The target is a protein from Myrtales annotated as major strawberry allergen Fra a 1.06-like, with the sequence MGVTCFSQEFTTSVSPSRMFKALVLESHNLIPKIVPQGIKSIEFVEGDGGVGSIKQTNFPEGGHFKCLKHRIDAIDTMNFICKYTLIEGDIIFDKLEKVVYEVKFEASSTGGCVCKMTSEYI

The starting binder is a nanobody: EVQLQESGGGLVQAGGSLRLSCAASGRTDSIIIMGWFRQAPGKEREFVAEIRFISGSTYYADSVKGRFTISRDNAKNTVYLQMNSLKPEDTAVYYCAAADEFIFLLLYWGQGTQVTVSS

Residues are numbered sequentially along each chain, without an antibody scheme. The site includes a largely hydrophobic surface of target strands and helices (Phe10, Leu23, Ile31, Met117) and loops bearing His64, Phe65 and Asp94. The binder's CDR3 lies against the hydrophobic surface, while CDR2 meets target Asp94. All structures and outcomes here are computed, and none has been tested experimentally.

The first step mutates binder serine 30 to aspartate and leucine 105 to proline. Ser30 hydrogen-bonds to target Gln8, and Leu105 rests on target Phe59, Phe65 and Leu68. Will the predicted grip loosen? Yes, it does. The variant has no reliable pose to explain why, and either mutation could be responsible. The start remains the running best.

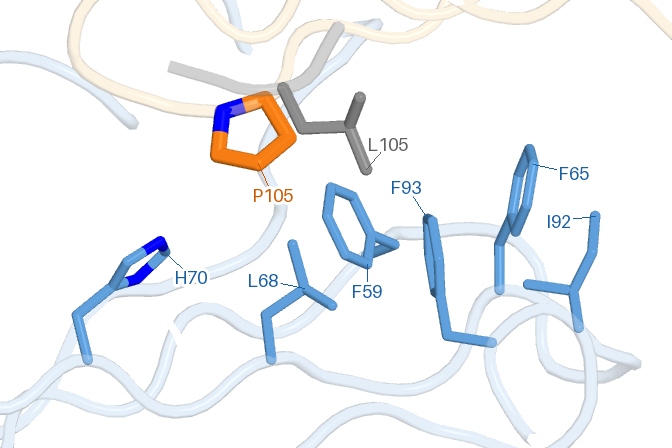
Leucine 105 to proline near target Phe59, Phe65 and Leu68, with the old side chain gray, the new one orange and target residues blue. Dashes in these pictures mark polar contacts in a single prediction; the text follows the consensus of the predictions, so the two can differ.

Leucine 105 to proline is now paired with leucine 107 to aspartate, where the old side chain leans on target Phe65. Does the pair raise predicted binding? It does, and both mutations are carried forward. Pro105 keeps target Phe59 and Leu68, Asp107 still touches Phe65, and binder Ile33 and Trp109 gain contact with target His64 and Gly63. Proline may stiffen CDR3 in a useful shape, though its share cannot be separated from the aspartate's.

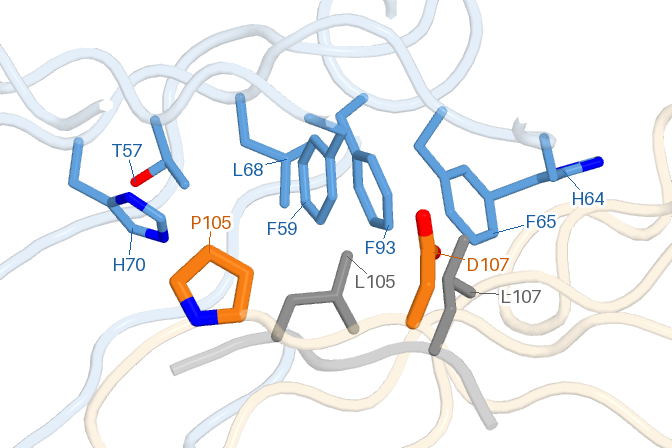
Leucine 105 to proline and leucine 107 to aspartate, with target Phe59, His64, Phe65 and Leu68.

Binder Leu106 lies against target Gly38 and Ile39. Does mutating leucine 106 to isoleucine sacrifice predicted strength? No, strength improves, and this becomes the running best. Ile106 holds only Gly38 in this model, but binder Glu101 recovers a hydrogen bond to target Tyr121 that the previous step had lost. Branching nearer the backbone may seat the loop better without giving up hydrophobic character.

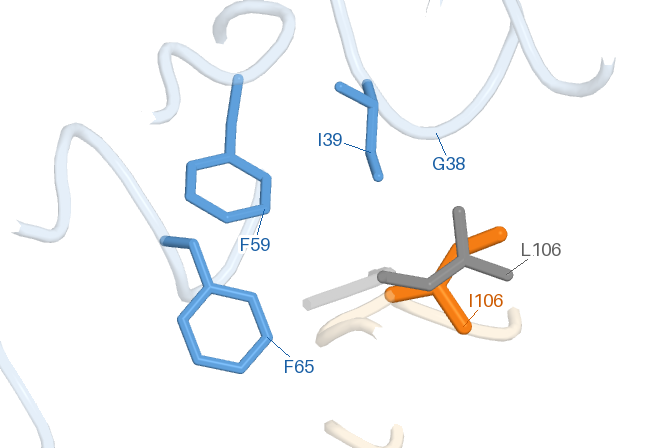
Leucine 106 to isoleucine beside target Gly38 and Ile39.

Next come isoleucine 33 to leucine, glycine 35 to glutamine and alanine 98 to leucine. Binder Ile33 packs against target His64, which Gly35 and Ala98 only graze. Is this variant a worse predicted binder than the running best? Yes, far worse, with no dependable pose. Enlarging two small residues may crowd the space near His64 or disturb the nanobody's own fold.

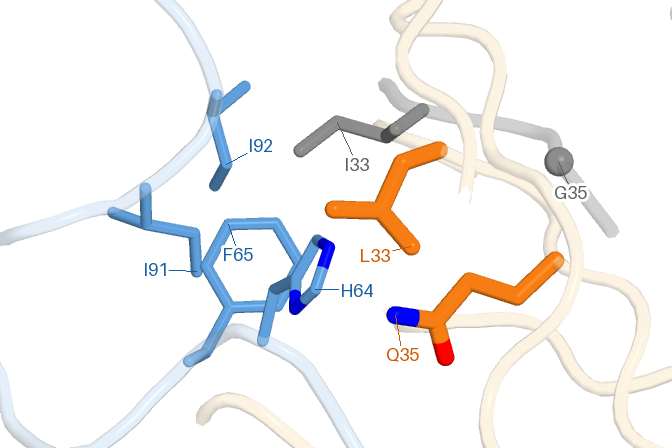
Isoleucine 33 to leucine and glycine 35 to glutamine near target His64 and Phe65.

In the running best, binder Ser30 only brushes target Gln8. What does serine 30 to aspartate, on its own, do to predicted binding? Binding decreases sharply, and the complex cannot be placed with confidence. The mutation is costly in this background, although so faint a starting contact does not explain why.

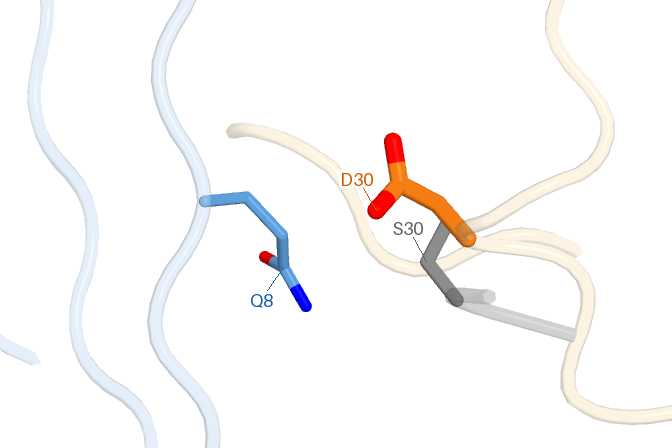
Serine 30 to aspartate beside target Gln8.

Binder Ser55 sits at the edge of contact with target Asp94. Which is predicted to bind more strongly, the serine 55 to glutamine variant or the running best? Neither; they look about equivalent, so serine stays. Gln55 lies against target Asp94 and Lys95 without a hydrogen bond, suggesting that extra reach alone adds little here.

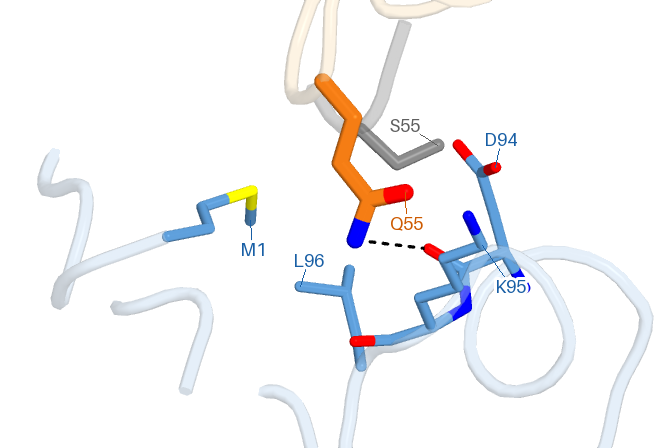
Serine 55 to glutamine with target Asp94, Lys95 and Leu96.

Binder Glu101 hydrogen-bonds to target Tyr101 and Tyr121, while Pro105 nestles against target Phe59, Phe65 and Leu68. Will the modelled hold be weaker after glutamate 101 to arginine and proline 105 to phenylalanine? Yes, much weaker, and no credible pose emerges. Arginine reverses the charge and cannot accept the tyrosines' hydrogen bonds, while phenylalanine adds bulk and frees the backbone. Either change could account for the loss.

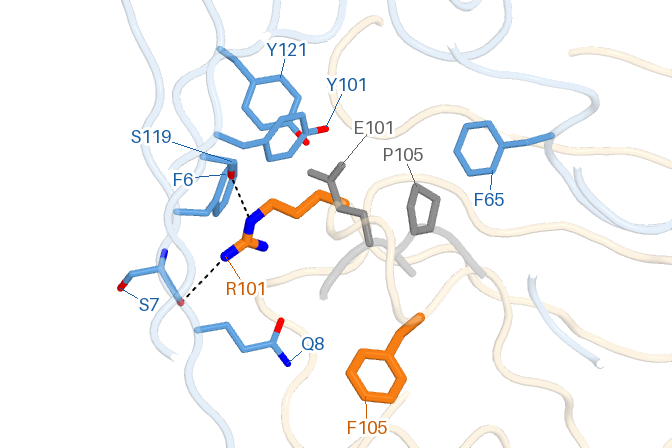
Glutamate 101 to arginine and proline 105 to phenylalanine, with target Phe65, Tyr101 and Tyr121.

Another step combines serine 30 to glycine, glycine 35 to glutamate and isoleucine 103 to valine. Binder Ser30 and Gly35 skim target Gln8 and His64 respectively, and Ile103 presses on target Phe10 and Met117. Do these mutations raise predicted binding? They don't; they lower it greatly and leave the pose uncertain. Valine may underfill the hydrophobic surface, but this is also another variant that puts a large side chain in place of Gly35.

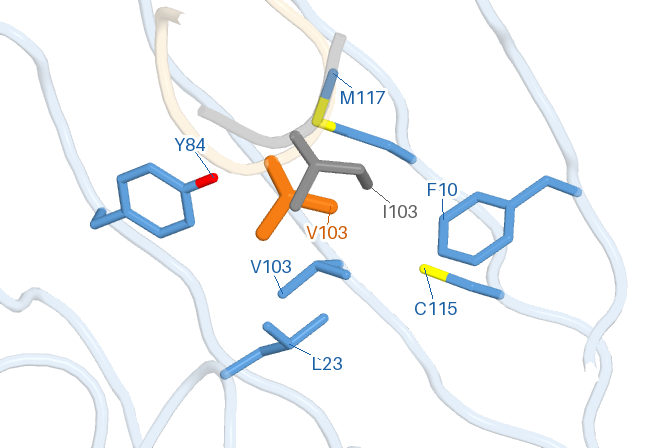
Isoleucine 103 to valine among target Phe10, Leu23, Val103 and Met117.

Now serine 30 to aspartate comes with serine 55 to threonine and aspartate 100 to alanine. The old residues make only glancing contact with target Gln8, Asp94 and Phe65, respectively. Does the combination sacrifice predicted strength? No, strength improves greatly, and all three mutations enter the running best. Asp30 hydrogen-bonds to target Gln8, Thr55 bonds to target Asp94 and packs on Leu96, and Ala100 has no lasting contact. Binder Arg27 and Glu101 also gain hydrogen bonds, to target Glu9 and Gln8.

Threonine offers a hydroxyl for the aspartate and a methyl for the leucine, which plausibly suits this spot. Asp30 was harmful alone, so its effect evidently depends on its companions; perhaps removing Asp100 makes a new negative charge tolerable. No single mutation can claim the gain.

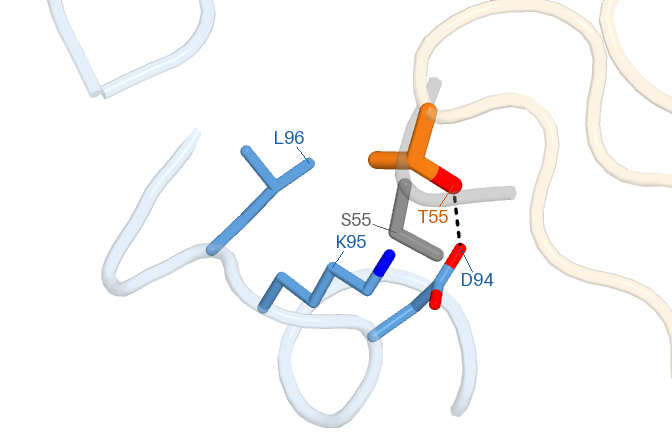
Serine 55 to threonine with target Asp94, Lys95 and Leu96.

With binder Asp30 bonded to target Gln8, Thr55 bonded to target Asp94, and Ile106 resting on target Gly38 and Ile39, the next mutations are aspartate 30 to asparagine, threonine 55 to isoleucine and isoleucine 106 to threonine. Is the variant worse than the running best in predicted binding? Yes, by a wide margin. Asn30 scarcely reaches Gln8, Ile55 retains only target Leu96, and Thr106 has no stable contact. Lost hydrogen bonds and lost hydrophobic packing probably share the cost.

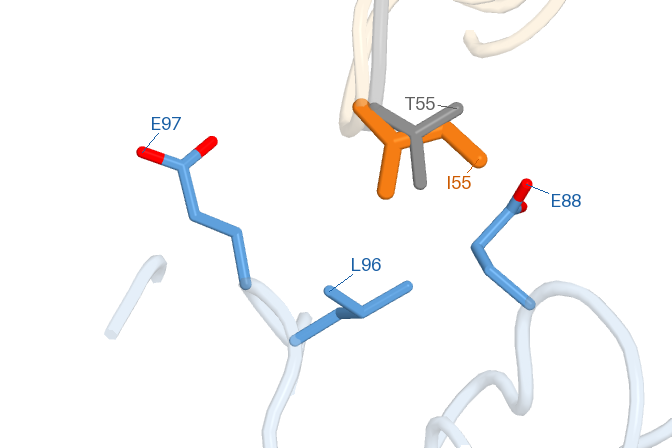
Threonine 55 to isoleucine near target Glu88, Leu96 and Glu97, with the old binder laid onto the new pose.

Binder Ser57 hydrogen-bonds to target Asp94 and Lys95, Tyr59 also bonds to Asp94, and Gly35 lies just within reach of target His64. How do glycine 35 to histidine, serine 57 to asparagine and tyrosine 59 to lysine affect predicted strength? It falls steeply, and no trustworthy pose remains. Removing the hydroxyls may undo the network around Asp94, even though lysine's charge might seem a match. Crowding at position 35 is again an alternative explanation.

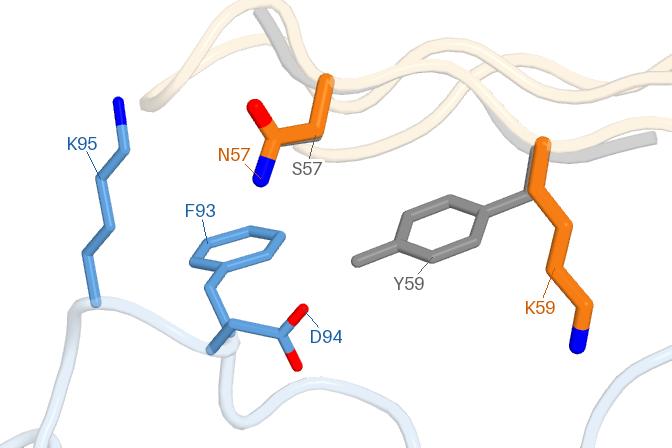
Serine 57 to asparagine and tyrosine 59 to lysine near target Phe93, Asp94 and Lys95.

Binder Ala97 makes slight contact with target His64. Which is expected to bind more strongly, the alanine 97 to asparagine variant or the running best? The running best does. Asn97 and binder Glu50 both gain hydrogen bonds to His64, but binder Phe37 and Glu50 stop packing against it. The new bonds apparently fail to repay the disturbed fit.

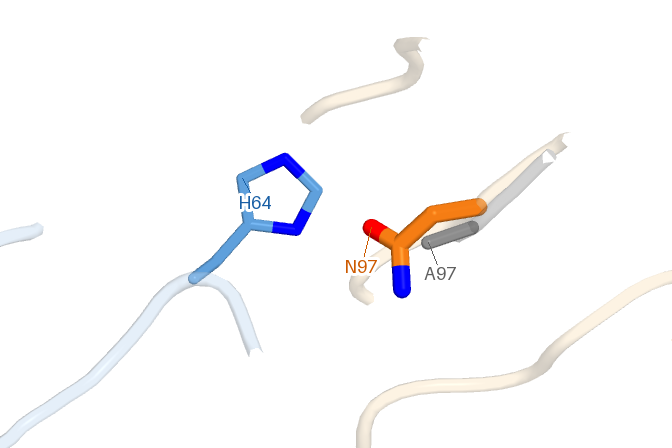
Alanine 97 to asparagine beside target His64.

Binder Thr55 still bonds to target Asp94 and touches Leu96. Will the target be held less tightly in the model after threonine 55 to phenylalanine? Yes, less tightly. Phe55 keeps Leu96 but loses Asp94, as isoleucine did. With no other mutation involved, this suggests that hydrophobic bulk cannot replace a small residue able to hydrogen-bond.

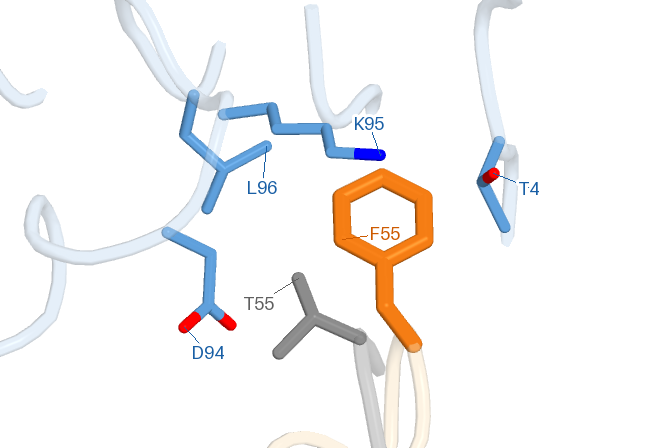
Threonine 55 to phenylalanine with target Asp94, Lys95 and Leu96.

Binder Arg27 hydrogen-bonds to the backbone of target Glu9, and Phe102 spreads across target Gln8, Glu9, Phe10, Cys115 and Met117. Do arginine 27 to tyrosine and phenylalanine 102 to tyrosine raise predicted binding? They don't; they lower it substantially. Tyr27 finds no steady partner, and Tyr102 keeps only Phe10. The added hydroxyl may fit poorly against this largely nonpolar patch, though losing the arginine's bond could matter too.

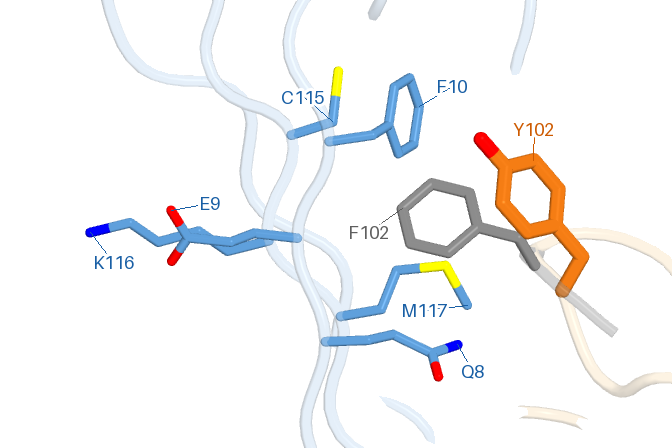
Phenylalanine 102 to tyrosine among target Gln8, Phe10, Cys115 and Met117.

Binder Ile33 and Ala99 both rest on target His64 and Phe65, and Pro105 meets target Phe59, Phe65 and Leu68. Do isoleucine 33 to valine, alanine 99 to asparagine and proline 105 to alanine sacrifice predicted strength? Yes, they do. Val33 keeps its partners, but Asn99 retains only Phe65 and Ala105 only Phe59. The hydrogen bond to target Gln8 also shifts from binder Asp30 to Asp29. Thinner packing is a plausible cause, though no mutation is isolated.

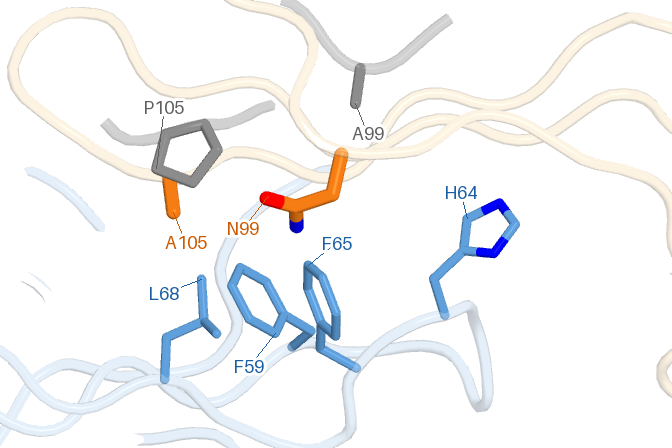
Proline 105 to alanine and alanine 99 to asparagine, with target Phe59, His64, Phe65 and Leu68.

The best design overall comes from the ninth step and carries Asp30, Thr55, Ala100, Pro105, Ile106 and Asp107. Its modelled interface is confident, and its predicted binding is far better than the start's. Its sequence is EVQLQESGGGLVQAGGSLRLSCAASGRTDDIIIMGWFRQAPGKEREFVAEIRFITGSTYYADSVKGRFTISRDNAKNTVYLQMNSLKPEDTAVYYCAAAAEFIFPIDYWGQGTQVTVSS

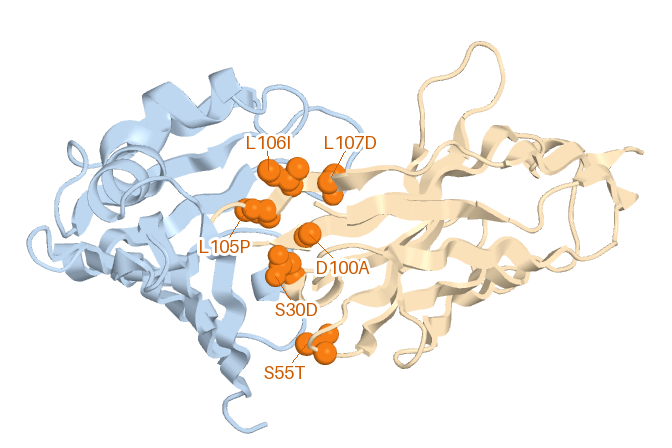
The final complex, with the target pale blue, the binder pale orange and side chains that differ from the start as orange spheres.

For this target, the predictions favor a hydrophobic run in CDR3. Binder Phe102 covers target Phe10 and Met117, Ile103 meets Leu23 and Val103, and Phe104, never mutated here, meets Leu23, Ile31 and Ile39. A compact proline at 105 suits target Phe59, Phe65 and Leu68, and isoleucine at 106 suits Gly38 and Ile39.

Around that core, they favor well-placed polar groups. Binder Thr55, Ser57 and Tyr59 offer hydroxyls to target Asp94, and Arg52 adds a salt bridge. Binder Glu101 bonds to target Tyr101, Asp107 to His64, and Arg27 to the backbone of Glu9. Binder Asp30 bonds to target Gln8, but is favored only in the company of Thr55 and Ala100.

The models argue against large hydrophobic residues at binder position 55 and against asparagine at 97, despite its new hydrogen bond. More tentatively, since these mutations came in groups, they favor keeping Gly35 and Ala99 small and avoiding a positive charge at 101 or polar groups at 102 and 106.